# Mutating a minibinder against a DUF503 domain-containing protein

The target was a DUF503 domain-containing protein from Actinomycetota.

Target sequence: MYAAALRLEIRIPEARSLKDKRRIVKGLMGSLAGAFPVAVSEVGFQDQWQRATLGAALVAPQAGQLERIIHSVQHALRERPDIELLEVGISYLEER

Starting binder sequence: GSEDDEENEEIFEEIIKILFKAAKEVKENGDVDALEKAEEKAKDLAKGGDDNLKSFVKSAAKKIKAALKQ

Computed backbone of the complex, before any changes:
């Protein structure tokens, strides 16, 4: 088993209220969890309407599959017209 | 970002550490209880943060369990 955690820093330039931002972020997290074998949560900037930090956990039976999932998540985020991906932090489960 | 953001991120990172370590113990040592114990500990940690962290713990543990069956 191979695992990684992602820290995703995003901006939501078209959000016009905190309620609007939360709707967009909830939809984004639902999309990721539905398309990929990931668990995701909002972990930062929860009171700002144009910023969010998302945390995600990914697991795969093979290292190549883990890397493809990481790449696909980043690609899906960069393809969304309603968000701007500012930074991706990746932490792998330590190997011996 | 505020101190609340930093605290939530620290709790998230600790949850990840605990769950991933337990998953490794199940995979390598057959310690089938390790993940269940880790999930309970992670839920306790999540109480120090936003409510969505509890839901994250349950979701992450479920994904890990599914991956361990493959």
């Amino acid at each position: 088993m191979y695992a990684a955690a992602l820290r995703l820093e995003i901006r939501i330039p078209e959000a016009r209220s905190l309620k609007d931002k939360r709707r967009i972020v909830k939809g984004l997290m639902g999309s990721l969890a539905g398309a990929f074998p990931v668990a995701v949560s909002e972990v930062g900037f929860q009171d700002q309407w144009q910023r969010a930090t998302l945390g995600a956990a990914l697991v795969a039976p093979q290292a190549g599959q883990l890397e493809r999932i990481i790449h696909s998540v980043q690609h899906a985020l960069r393809e969304r017209p309603d968000i701007e991906l500012l930074e991706v932090g990746i932490s792998y489960l330590e190997e011996r | 970002g505020s101190e609340d953001d930093e605290e939530n991120e620290e709790i998230f990172e600790e949850i990840i550490k605990i769950l991933f370590k337990a998953a490794k113990e199940v995979k390598e040592n057959g310690d089938v209880d390790a993940l269940e114990k880790a999930e309970e500990k992670a839920k306790d940690l999540a109480k120090g943060g936003d409510d969505n962290l509890k839901s994250f713990v349950k979701s992450a543990a479920k994904k890990i369990k599914a991956a361990l069956k493959q």

All structures and binding effects described here were predicted by computation, not measured at the bench.

## The two ends of the binding face

Engineered into the starting design, the A67→V mutation was predicted to preserve binding. Alanine, late in binder helix 3, touched target V59, and valine also reached target M1, A60 and P61. The wider contact brought no clear benefit, so alanine stayed.

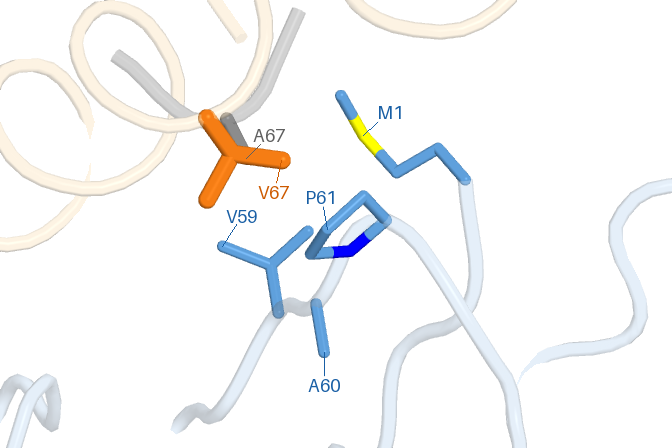
A67→V beside target M1, V59, A60 and P61, with the old side chain gray, the new one orange and target residues blue. In every panel, a dashed line is a polar contact in that particular model; the text goes by what most predictions agree on, which may be fewer bonds.

The N8→L and E9→D double mutant was modelled as less able to bind. In helix 1, leucine settled against target V43, while the shorter acid kept its salt bridge to target R7 but left V43. Hydrogen bonds from binder D50 to target Q46 and from binder N52 to target S41 also disappeared. These losses may explain the result, though neither mutation could be blamed alone. Both were dropped.

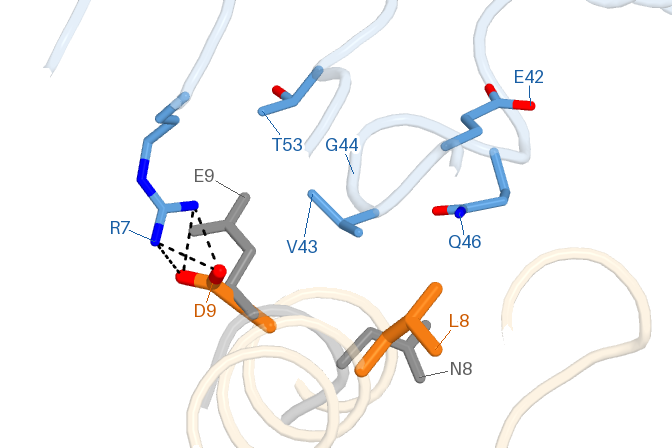
N8→L and E9→D with target R7, V43 and Q46.

Owing to K63→N, the complex was predicted to strengthen. The helix 3 lysine had lain against target P37 and V38. Asparagine kept only P37, and binder S59 now met target A39. A short, neutral side chain may suit this nonpolar edge better than a long, charged one. This mutant became the best design so far.

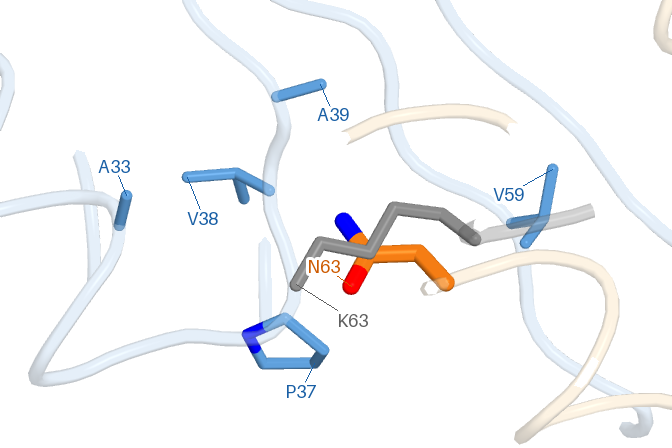
K63→N near target P37, V38 and A39.

After A67→V on this new background, the binder showed no clear change in computed affinity. Valine added target A60 and P61 to alanine's contacts with M1 and V59, but binder N63 and Q70 lost their partners, perhaps offsetting the gain. It was not kept.

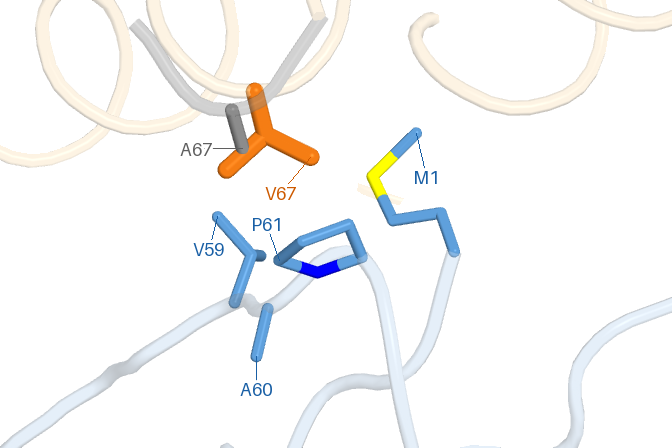
A67→V with target M1, V59, A60 and P61.

## The target's sheet and its edge

Introduced into the best design so far, F20→V loosened predicted binding. The helix 1 ring had spanned target A3 and L93, whereas valine reached only A3. In this background the lost hydrophobic cover apparently mattered, and phenylalanine stayed.

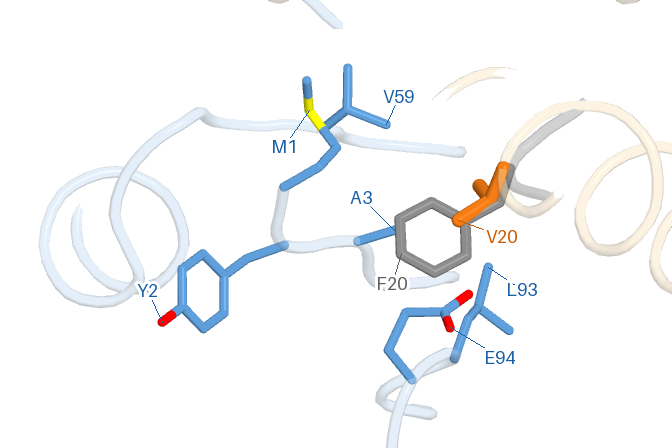
F20→V among target M1, A3, V59 and L93.

The N52→S mutant was expected to bind the target better. Like asparagine, serine at the start of helix 3 hydrogen-bonded to target S41 and the backbone of E42, but it also nestled against S41. The shorter side chain probably allowed a snugger fit with the same polar pairing. It was carried forward with K63→N.

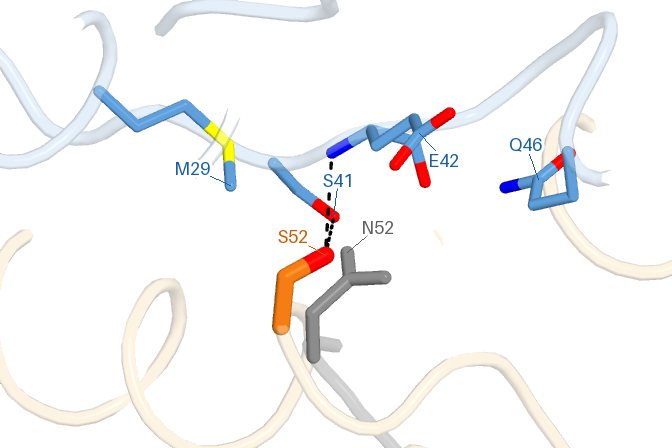
N52→S with target M29, S41, E42 and Q46.

With D5→Y and N63→F together, the modelled complex weakened greatly. Binder D5 had rested on target G44 and hydrogen-bonded to the backbone of F45. Tyrosine shifted to target Q46 and D47, bonding to the latter's backbone. Phenylalanine meanwhile spread from target P37 onto V38 and A39. Either bulky ring might have disturbed the fit, and their effects could not be separated. Both were discarded.

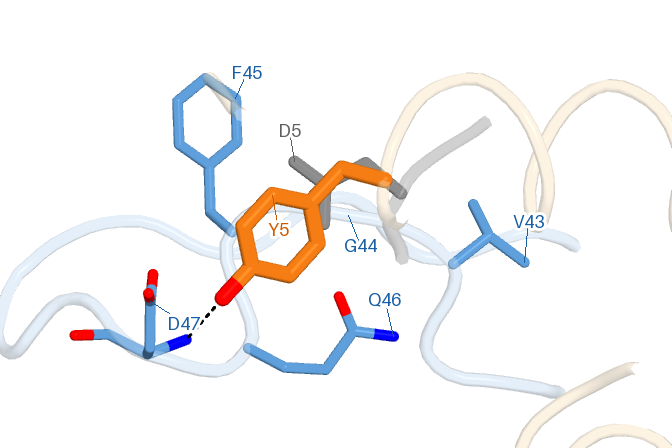
D5→Y beside target G44, F45, Q46 and D47.

After I16→V and A60→L, the binder gained predicted affinity over the best design so far. Valine kept isoleucine's contact with target L93 but gave up A57. Leucine covered target A39 and A57, where alanine had only grazed A39. Helix 3 thus seemed to take over a hydrophobic patch from helix 1, perhaps filling it better. Neither mutation was tested alone, and both were carried forward.

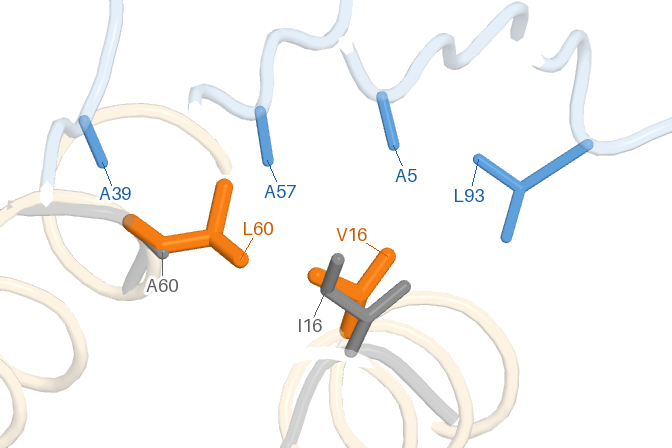
I16→V and A60→L with target A5, A39, A57 and L93.

Built into this design, A67→V was predicted to leave binding as it was. Valine turned glancing contacts into packing against target M1, V59, A60 and P61, but binder V16, L60 and Q70 lost touch with target L93, A39 and P61, respectively. This looked like an even trade, and alanine stayed.

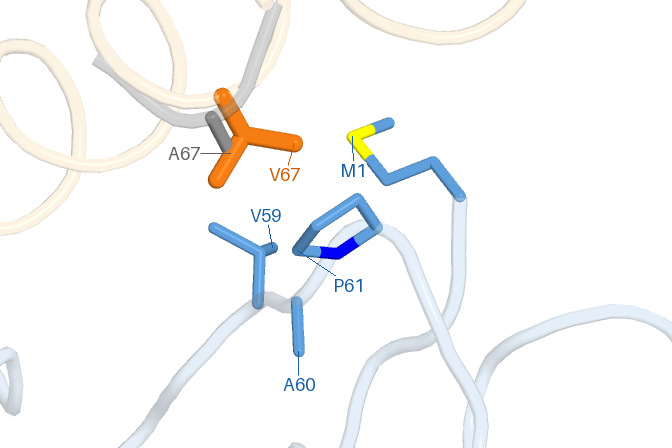
A67→V next to target M1, V59, A60 and P61.

The F56→L mutant was modelled as about equally able to bind. Leucine held target A39 and V40 but fell short of S41 and A57, and binder S52 lost its hydrogen bond to S41. Binder V16 picked up target A57, possibly compensating. Phenylalanine was retained.

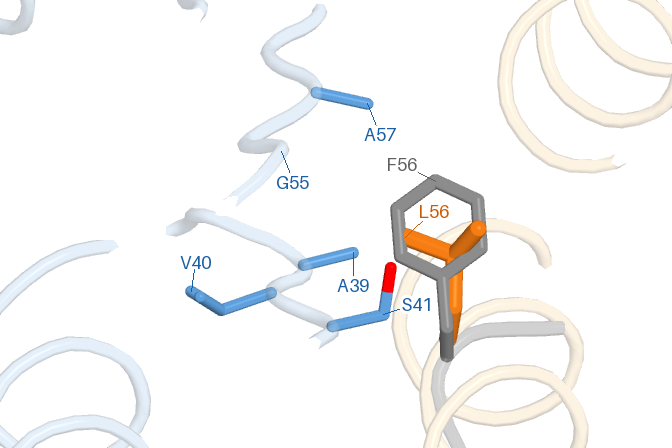
F56→L over target A39, V40, S41 and A57.

## The target's termini and the interface rim

With E7→R and K24→R, the predicted complex held much as before. Neither side chain at binder position 7 engaged the target steadily. Binder K24 had leaned on target E95, and arginine added a salt bridge and a backbone hydrogen bond to it. Such bonds near a chain end may barely repay the cost of displacing water. Neither mutation was kept.

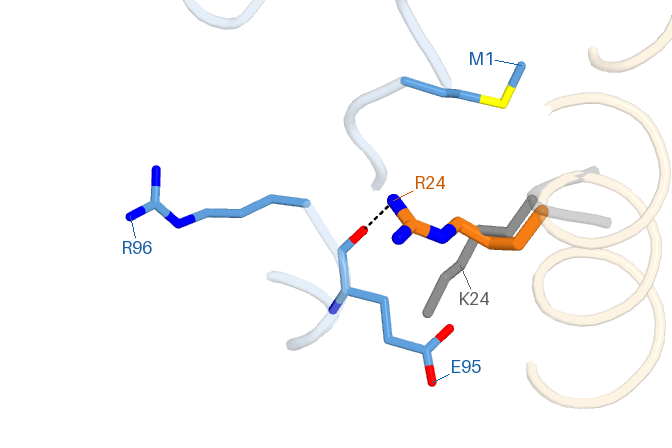
K24→R with target M1, E95 and R96.

After F20→V, computed affinity this time stayed level with the best design so far. Valine kept target A3 and lost M1 and L93, while binder K24 gained a hydrogen bond to the L93 backbone. The mutations adopted since the earlier attempt may have made the ring less necessary, but the swap offered no advantage and was dropped.

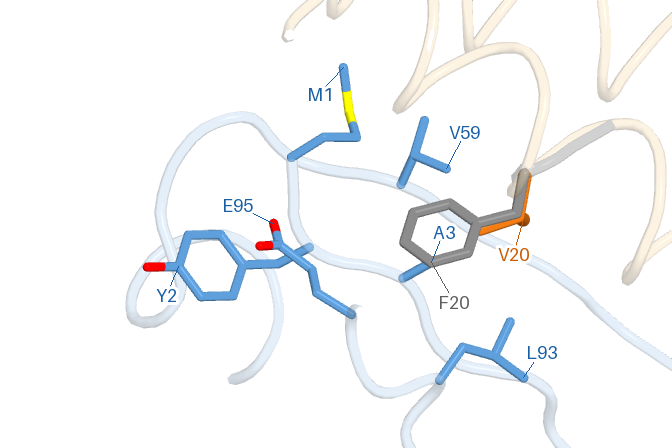
F20→V near target M1, A3, L93 and E95.

Added to the best design so far, E13→Y and K24→R were predicted to preserve binding. Tyrosine reached target A5, where glutamate had had no steady partner. Arginine merely lay against target E95, as lysine had, suggesting that its earlier salt bridge was not dependable. The pair was set aside.

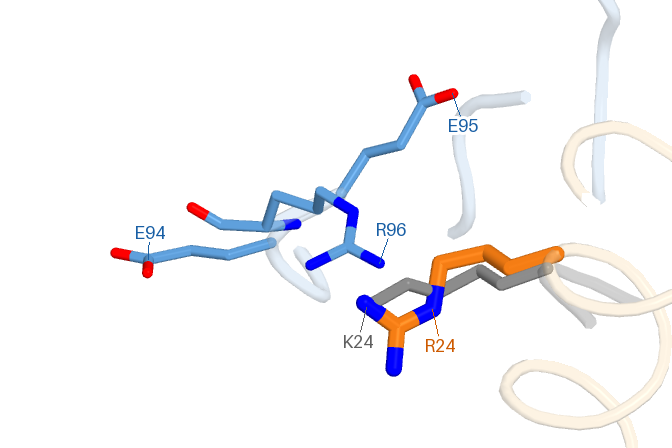
K24→R beside target E94, E95 and R96.

The mutant combining F20→V and A67→V was expected to bind about as well as the best design so far. Binder position 20 again kept only target A3, while position 67 spread over target M1, V59, A60 and P61. Each mutation had been neutral alone in this background, and pairing them revealed no synergy. Neither was adopted.

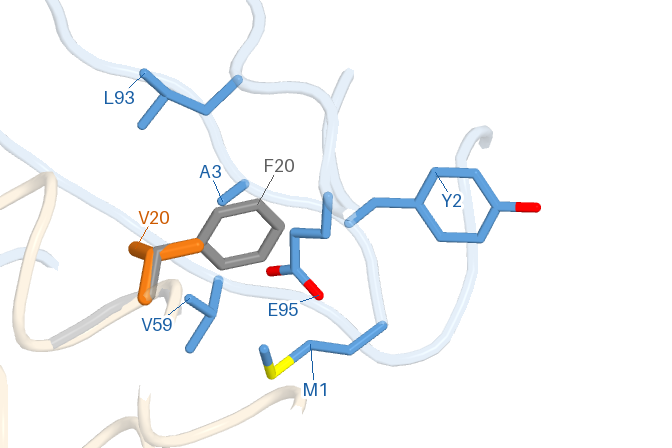
F20→V with target M1, Y2, A3 and L93.

With E13→Y alone, the modelled complex remained about as stable. The new tyrosine contact with target A5 returned, but binder S52 left target M29 and binder E9 came near the like-charged target E9, as had also happened alongside K24→R. These effects may have cancelled, and glutamate stayed.

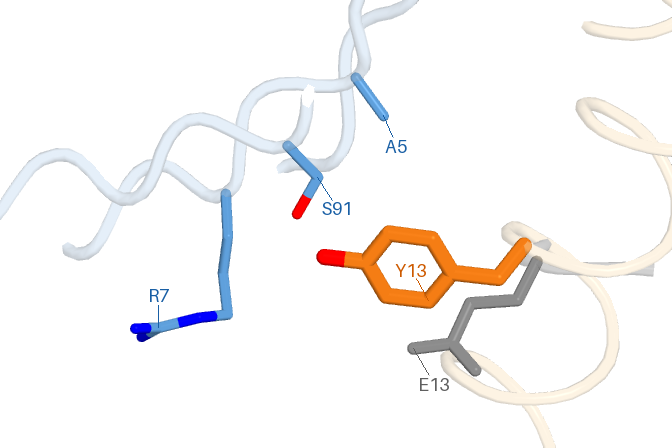
E13→Y near target A5, R7 and S91.

After K24→Q and D50→H, predicted affinity was essentially unchanged. Glutamine let go of target E95 and only brushed E94 and R96. Histidine, in the loop before helix 3, kept target Q46 and replaced a like-charge approach to target E42 with direct contact. Relief at one site may have balanced loss at the other. Neither was carried forward.

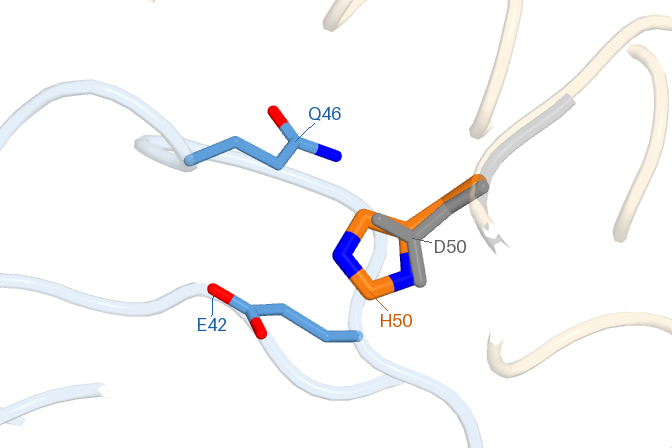
D50→H with target E42 and Q46.

Engineered into the best design so far, A67→L was computed to maintain binding. Leucine reached target M1, V59, A60 and P61, just as valine had, while binder V16, L60 and N63 gave up contacts. Extra bulk here again seemed only to redistribute the packing, so alanine remained.

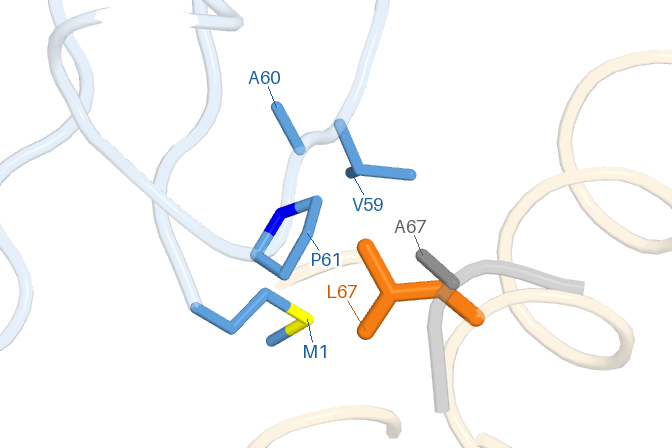
A67→L among target M1, V59, A60 and P61.

The L68→A mutant was predicted to be about as able to bind. Alanine scarcely reached target M1, where leucine had rested, while binder F20 gained target A4, A57 and V59. The M1 contact therefore appeared dispensable, but trimming it brought no benefit and leucine stayed.

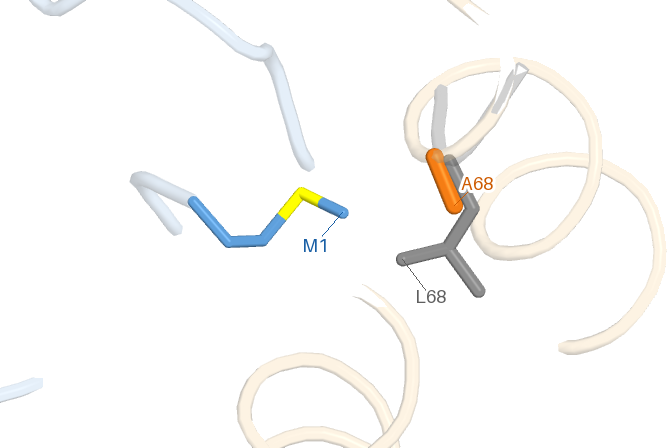
L68→A beside target M1.

## The interface as a whole

The best design overall carried I16→V, N52→S, A60→L and K63→N. It was predicted to bind far better than the starting design, with a confidently modelled interface.

Final binder sequence: GSEDDEENEEIFEEIVKILFKAAKEVKENGDVDALEKAEEKAKDLAKGGDDSLKSFVKSLAKNIKAALKQ

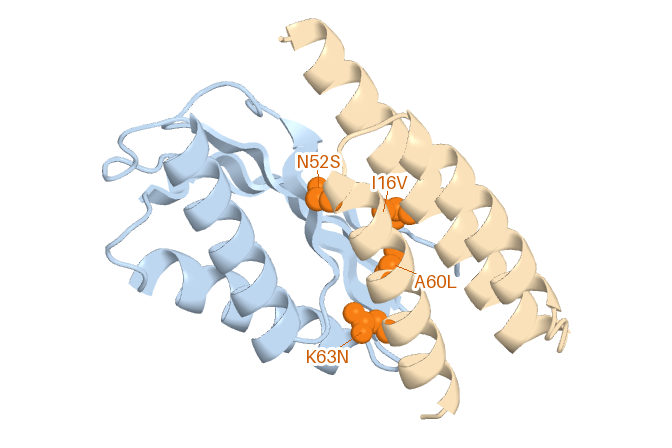
The final complex, with the target pale blue, the binder pale orange and the side chains from I16→V, N52→S, A60→L and K63→N as orange spheres.

The predictions favored a hydrophobic face, built from helices 1 and 3, over the small side chains of the target's sheet. Binder F12, never mutated, covered target V43, G55 and A56, while binder F56 and L60 shared target A39 and A57. Valine at binder position 16 and leucine at 60 were favored as a pair, and position 56 tolerated leucine. Phenylalanine was the safer choice at 20, facing target A3 and L93, since valine was tolerated only in the later background.

At the edges, the predictions favored short polar side chains on the binder: serine at 52 for target S41 and E42, and asparagine at 63 beside target P37. Binder D5 remained bonded to the backbone of target F45. The combinations to avoid were aromatics at binder positions 5 and 63, and N8→L with E9→D. Enlarging binder positions 13 or 67, or placing arginine at 24, could add contacts but gave no gain in predicted affinity.